Q: A tyrosine on an exposed strand marks this site on the target, 2-amino-4-hydroxy-6-hydroxymethyldihydropteridine pyrophosphokinase from Pseudomonadota. How does the 71-residue minibinder meet it?

Target: MRQVAVSIGSNIDREHNVRTAVRALRTRFDGVSCSPIYRSEAVGFDGPHFFNLVAAFMSELSVLELLAGLREIESRQGRARAGNSFHSRPIDIDLLLFGDEVLYGQGLDVPRGEILDHAHVLKPLSVVLPAGRHPISGESYADLWSQVAAKSTALLEEIELSLE

Starting binder: RRAEVLRALRRLRRRYPLFPRVEDIDDDTLVLYVPEHLPARQYRAARRAFRAFVRRFPDLLLVVRTDPPRR

The predicted pose of the binder on its target:
């Protein structure tokens, strides 16, 4: 059993796509806990605001099996990858944590760099796993958020949306 | 191939001397050991280098562990 965390983000049909992704996660994995949803500004330019959250659960899958499962959920929801013109994806699901593993390559990037780089990932992670510790820095996500919150210019608004 | 991977790895280790030990598991897996509690700036730089490295060798998996391994 390993502690898994995934980020979920959408800026297209955001309520529907976030709900659909959470339902798909809950169908596939047991005991999925979700953070609140946060609305965040697009980074570096004017654009549609994102809904972002983090989901956490325990899994016995290998990291590659887990990654394949997450990609399948993302793909089924996005279906627009059929070989036409360029298609946007309605949902982004990224693997943030796989226990204490630190892995790069073969499609893996854990712990995801955005945990330390983006408030819209760190804030919801700190709410759902406040006592969890970053595998490299050793700091809890609650402590990491406290360091960023005082200096962050990112605007995050908690959105009330039922995920049940 | 493997010789090319090892040459590139030696260049990586010279550029980032924080990784004094490498364990060679098989053709597709390398274990890199880093100090515990790396400052965020050093970790971000190391992560960028690791990601660039695996892009050059797409079948490769880098496993990063803290040094020394306890078990």
């Amino acid at each position: 059993m390993r502690q898994v965390a995934v980020s979920i983000g959408s800026n297209i049909d955001r309520e529907h796509n976030v709900r659909t992704a959470v339902r798909a996660l809950r169908t596939r994995f047991d005991g999925v806990s979700c953070s609140p949803i946060y609305r965040s500004e697009a980074v570096g330019f004017d654009g549609p605001h994102f809904f972002n959250l983090v989901a956490a659960f325990m899994s016995e899958l290998s990291v590659l099996e887990l990654l394949a499962g997450l990609r399948e959920i993302e793909s089924r929801q996005g279906r627009a990858r059929a070989g036409n013109s360029f298609h946007s994806r309605p949902i982004d699901i990224d693997l943030l944590l796989f226990g204490d593993e630190v892995l790069y390559g073969q499609g893996l990037d854990v712990p995801r760099g955005e945990i330390l780089d983006h408030a819209h990932v760190l804030k919801p992670l700190s709410v759902v796993l406040p006592a969890g510790r970053h595998p490299i820095s050793g700091e809890s996500y609650a402590d990491l958020w406290s360091q960023v919150a005082a200096k962050s210019t990112a605007l995050l608004e908690e959105i009330e949306l039922s995920l049940e | 191939r493997r010789a090319e991977v090892l040459r590139a790895l030696r260049r990586l280790r010279r550029r980032y001397p924080l990784f004094p030990r490498v364990e060679d598991i098989d053709d597709d897996t390398l274990v890199l050991y880093v100090p515990e509690h790396l400052p965020a700036r050093q970790y971000r730089a190391a992560r960028r280098a690791f990601r660039a490295f695996v892009r050059r060798f797409p079948d490769l998996l880098l496993v990063v562990r803290t040094d020394p391994p306890r078990r």

A: Every structure and binding outcome here is computed rather than measured. The binder's third strand pairs with target Val102 and that tyrosine, Tyr104, while its second helix covers the ring and reaches target Asp109 and Asp117. Residues numbered above 100 are always the target's, and the rest are the binder's.

Q: Should the first round, Arg47Asn + Val54Met, be considered a downgrade?

A: Yes, a large predicted downgrade, so the start remains the working design. Asn47, on the second helix, loses arginine's salt bridge to Asp109 and its packing on Tyr104. Met54 keeps Tyr104 but leaves Gly105, and the Arg44 bridge to Asp117 disappears. Lost charge pairing is a plausible cause.

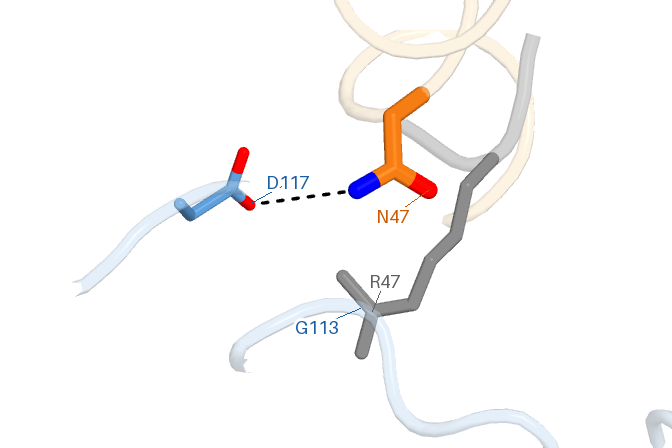
Arg47Asn near target Gly113 and Asp117, with the old binder overlaid on the new pose, the old side chain gray, the new orange and the target blue. Each close-up shows one of several predicted models, with close polar atoms joined by dashes; a bond that most other predictions lack is treated as absent in the text.

Q: Does Phe50Glu + Leu60Phe make a weaker binder?

A: Yes, far weaker in the prediction, and it is dropped. Helix position 50 still lies against Tyr104, and loop position 60 still only grazes the target. Burying a carboxylate beside the ring may be costly, as may the bulkier loop residue.

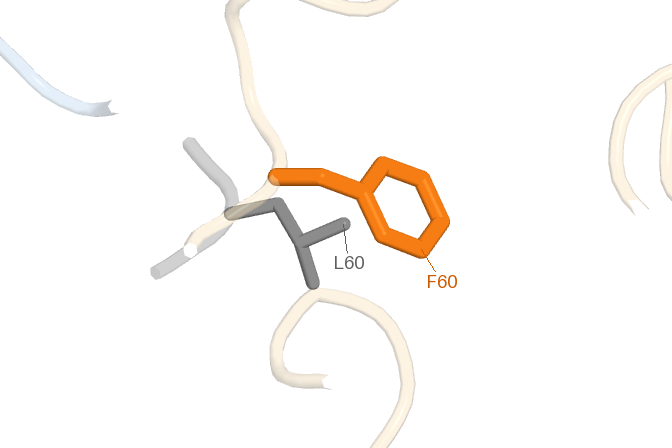
Leu60Phe, with no target residue close enough to draw.

Q: Would it bind better or worse after Arg51Ile?

A: Better, as modelled, and this becomes the working design. This helix position trades a salt bridge with Asp109 for packing on Tyr104. Since Arg47 already pairs with Asp109, nonpolar cover for the ring may be worth more.

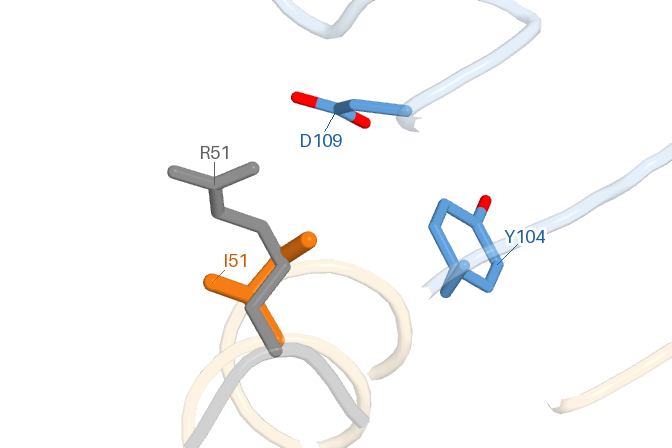
Arg51Ile with target Tyr104 and Asp109.

Q: Is Leu62His + Val64Ile harmful or helpful?

A: Harmful, the prediction says, so neither stays. Both strand positions keep their backbone pairing, and His62 adds a hydrogen bond and packing with Tyr104, while Val54 leaves Gly105. These contacts don't readily explain the decline.

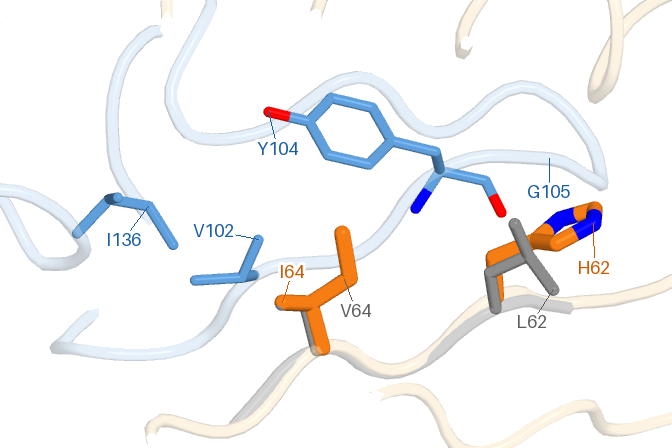
Leu62His + Val64Ile with target Val102, Tyr104, Gly105 and Ile136.

Q: Is Tyr43Met + Leu61Asn a step down from the working design?

A: Yes, a steep predicted drop, and it is discarded. Helix residue Tyr43 normally hydrogen-bonds to Tyr104 and the Pro111 backbone amid Leu116, His134 and Ile136, while strand residue Leu61 rests on Gln106. The variant cannot be placed reliably on the target, so its contacts are unknown.

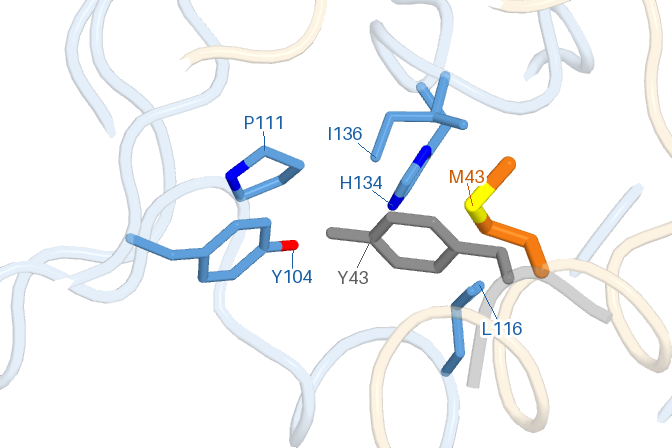
Tyr43Met with target Tyr104, Pro111, Leu116, His134 and Ile136.

Q: Might Val34Tyr + Arg47Leu weaken binding?

A: Yes, binding is expected to be much weaker, so both are left behind. Tyr34, on the second strand, only brushes Pro135 and Ile136. Leu47 meets Ile136 instead of Tyr104, Gly113 and Asp109, and Tyr43 loses its hydrogen bond to Tyr104. Again, removing the arginine may be the problem.

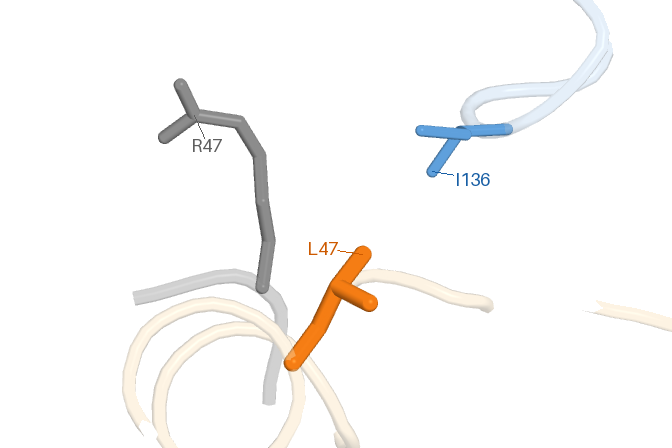
Arg47Leu near target Ile136, with the old binder overlaid on the new pose.

Q: Better or worse after Phe50Leu + Ile51Arg?

A: Neither; predicted binding is similar, and the working design stands. Arg51 returns from Tyr104 to Asp109, while Leu50 keeps contact with the ring. Because this reverses an earlier gain without evident cost, leucine may be compensating.

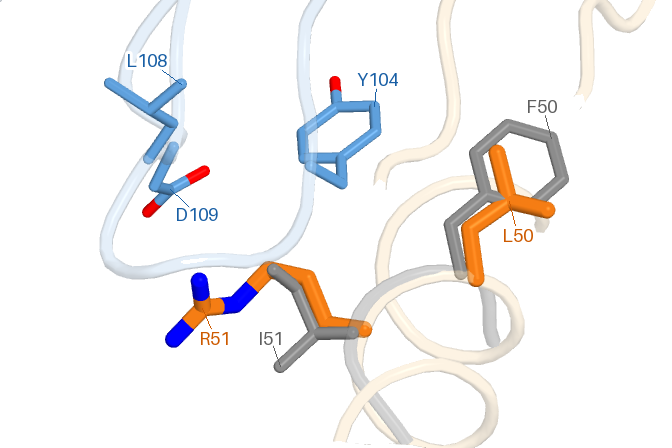
Phe50Leu + Ile51Arg with target Tyr104, Leu108 and Asp109.

Q: Does Asp59Glu harm or help?

A: Neither, by the prediction, so Asp59 stays. This loop position keeps its backbone hydrogen bond to Gln106, which probably cares little about side-chain length.

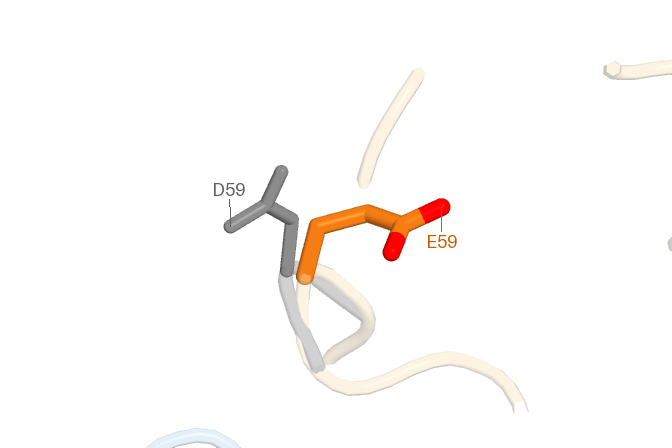
Asp59Glu, with no target residue within drawing range.

Q: Should Tyr43Phe + Asp59Ser count as a downgrade?

A: No, a predicted upgrade, and both carry forward. Phe43 gives up tyrosine's hydrogen bonds and Leu116 contact, settling against Val102, Tyr104, His134 and Ile136. Ser59 keeps the backbone bond to Gln106. This largely nonpolar patch may prefer a plain ring, though neither substitution is tested alone.

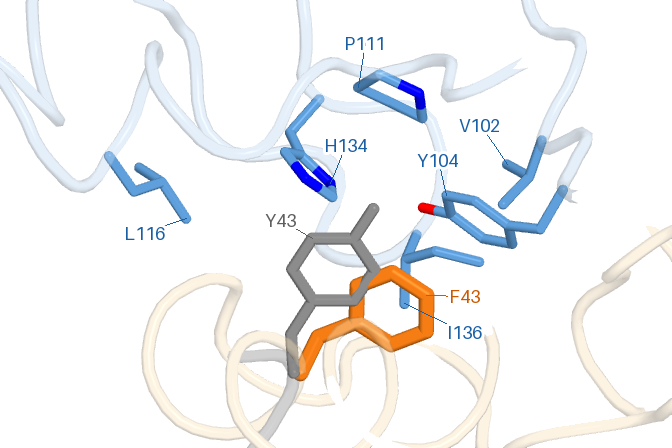
Tyr43Phe with target Val102, Tyr104, Pro111, Leu116, His134 and Ile136.

Q: Is the binder weaker with Leu60Phe + Val64Leu?

A: Yes, much weaker as computed, and the pair is rejected. Both positions keep their partners, but Val34 leaves Ile136, Arg44 leaves Leu116, and Ala40 loses its backbone bond to Glu139. Extra bulk may shift the binder, and Phe60 has now appeared in two large declines.

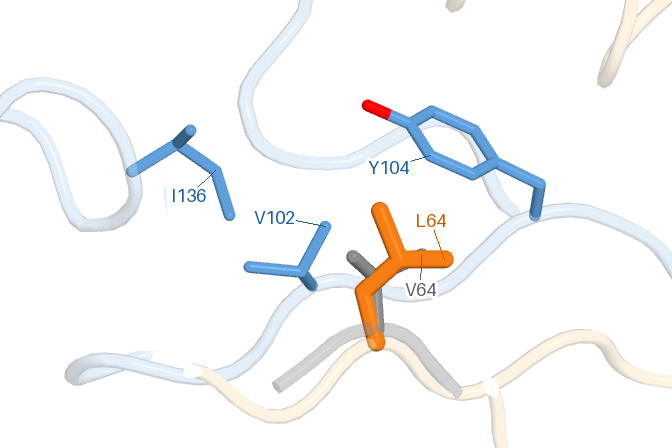
Val64Leu with target Val102, Tyr104 and Ile136.

Q: Would Arg70Gly bind better or worse?

A: Neither, it is expected to be similar, and Arg70 remains. Leu38 picks up contact with Ile136, but neither arginine nor glycine at this tail position steadily touches the target.

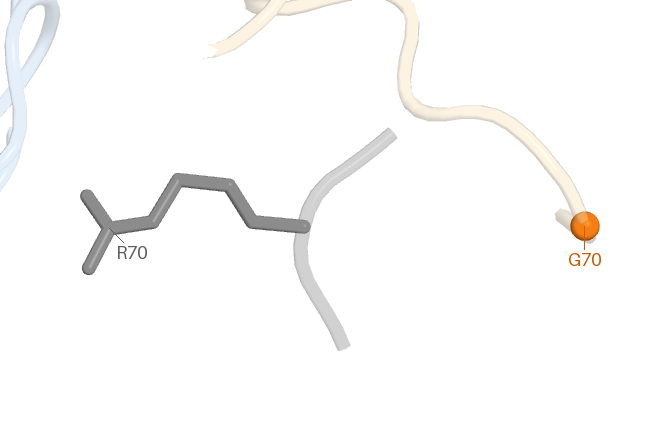
Arg70Gly, with the old binder overlaid on the new pose and no target residue near enough to draw.

Q: Is Asp24Arg + His37Arg harmful or helpful?

A: Harmful, as modelled, so it is set aside. Position 24, on the first strand, has no lasting target contact either way. Loop position 37 switches its hydrogen bond from the Ser137 backbone to that of Ile136. Ala40 also loses Glu139 and Thr66 loses Ile136, which may contribute.

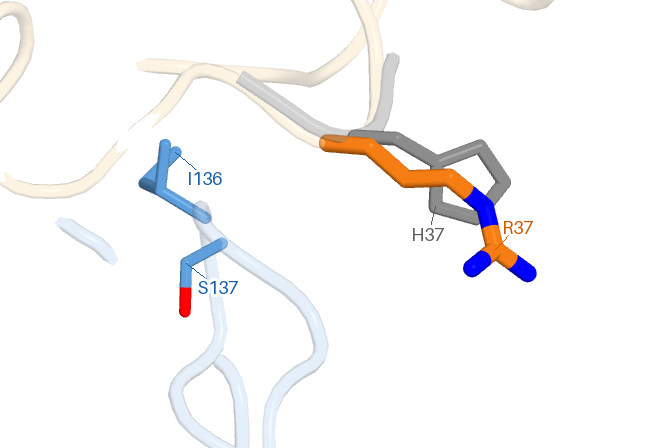
His37Arg with target Ile136 and Ser137.

Q: Would Phe50Trp + Ser59Asn be a downgrade?

A: Yes, a predicted downgrade, leaving the working design unchanged. Trp50 still meets Tyr104, and Asn59 still bonds to Gln106, but Ala40 loses Leu116 and Glu139 as Phe43 gains Leu116. The larger ring may be nudging the helix.

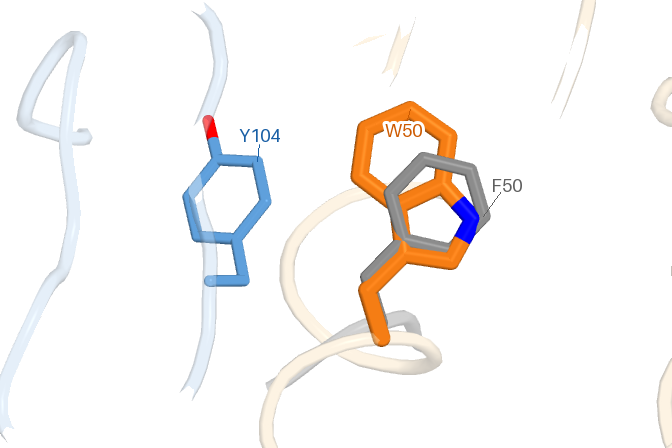
Phe50Trp with target Tyr104.

Q: Does Phe50Met + Leu60Ile weaken the binder?

A: Not weaker; predicted stronger, in fact, and both join the working design. Met50 stays on Tyr104, and Ile60 remains peripheral. Elsewhere, Arg48 gains a salt bridge to Asp117, Leu61 reaches Gly105, and Leu38 replaces Val34 and Thr66 against Ile136. Flexible methionine may let the helix settle, but the credit belongs to the pair.

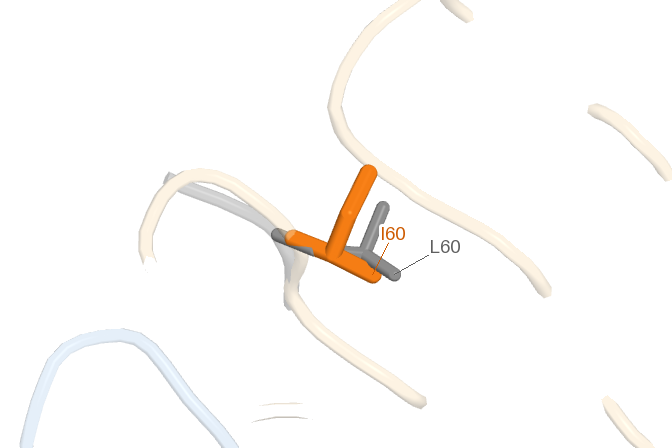
Leu60Ile, with no target residue close enough to show.

Q: Better or worse with Val34Tyr alone?

A: Worse, the prediction suggests, so valine stays. Where valine only skims Ile136, tyrosine presses against it and hydrogen-bonds to the Pro135 backbone. However, Ala40 loses Glu139 and Arg48 loses Asp117, so the local gain may come at the helix's expense.

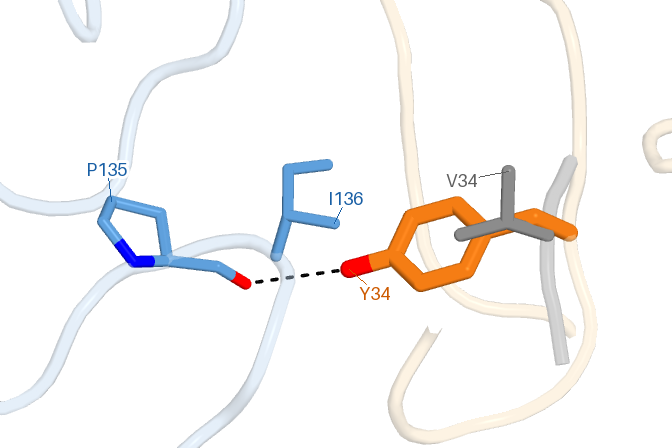
Val34Tyr with target Pro135 and Ile136.

Q: Is Asp28Thr a harmful or helpful substitution?

A: Neither, as computed, and it is not adopted. This loop position hardly reaches Gln106 either way. The Arg48 bridge to Asp117 disappears, suggesting that this bridge alone matters little.

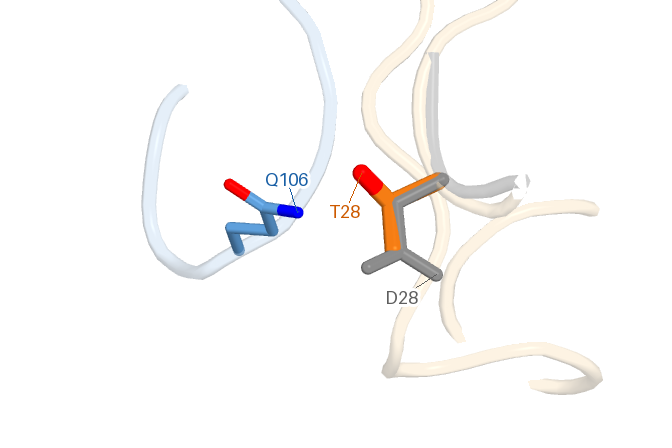
Asp28Thr with target Gln106.

Q: Should Leu62Gly be considered a downgrade?

A: Yes, a large one in the prediction, so leucine stays. The backbone bond to Tyr104 survives, and Arg65 gains a salt bridge to Glu101, but Ala40, Arg48 and Ile51 lose Glu139, Asp117 and Asp109 respectively. Glycine favors strands poorly and may leave this one less well supported.

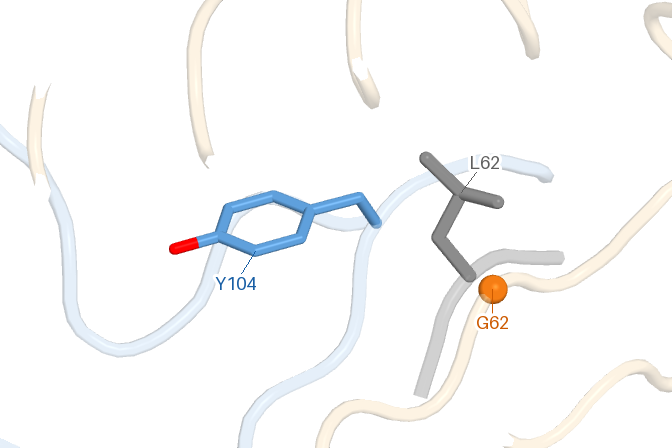
Leu62Gly with target Tyr104.

Q: Which design comes out best overall?

A: The one from round fourteen, carrying Tyr43Phe + Phe50Met + Arg51Ile + Asp59Ser + Leu60Ile. It is predicted to bind far better than the start, with a confidently modelled interface.

Final binder: RRAEVLRALRRLRRRYPLFPRVEDIDDDTLVLYVPEHLPARQFRAARRAMIAFVRRFPSILLVVRTDPPRR

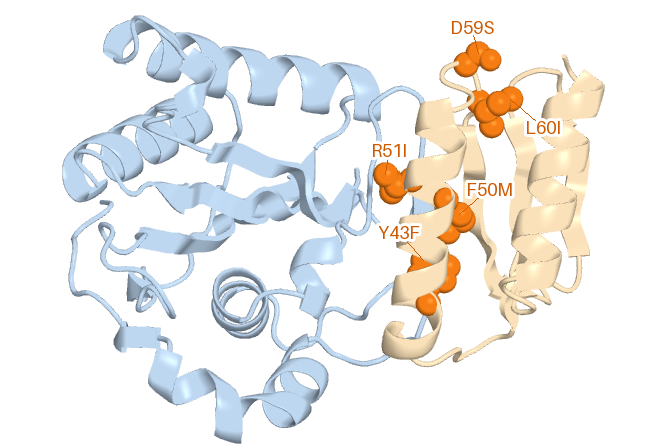
The final complex, with the target pale blue, the binder pale orange and side chains that differ from the start as orange spheres.

Q: What does this target want from a binder?

A: The predictions favor strand pairing from Leu62 and Val64 to target Tyr104 and Val102, with nonpolar cover around Tyr104 from Phe43, Met50, Ile51 and Val54. Of the adopted substitutions, only Arg51Ile shows its benefit alone. They also favor keeping Arg47 and Arg44 opposite target Asp109 and Asp117, while position 59, which bonds through its backbone, appears more tolerant.

They disfavor glycine at 62 and tyrosine at 34. On the less certain evidence of paired substitutions, they also disfavor removing Arg47, glutamate or tryptophan at 50, phenylalanine at 60, larger side chains at 64, and methionine at 43 together with asparagine at 61.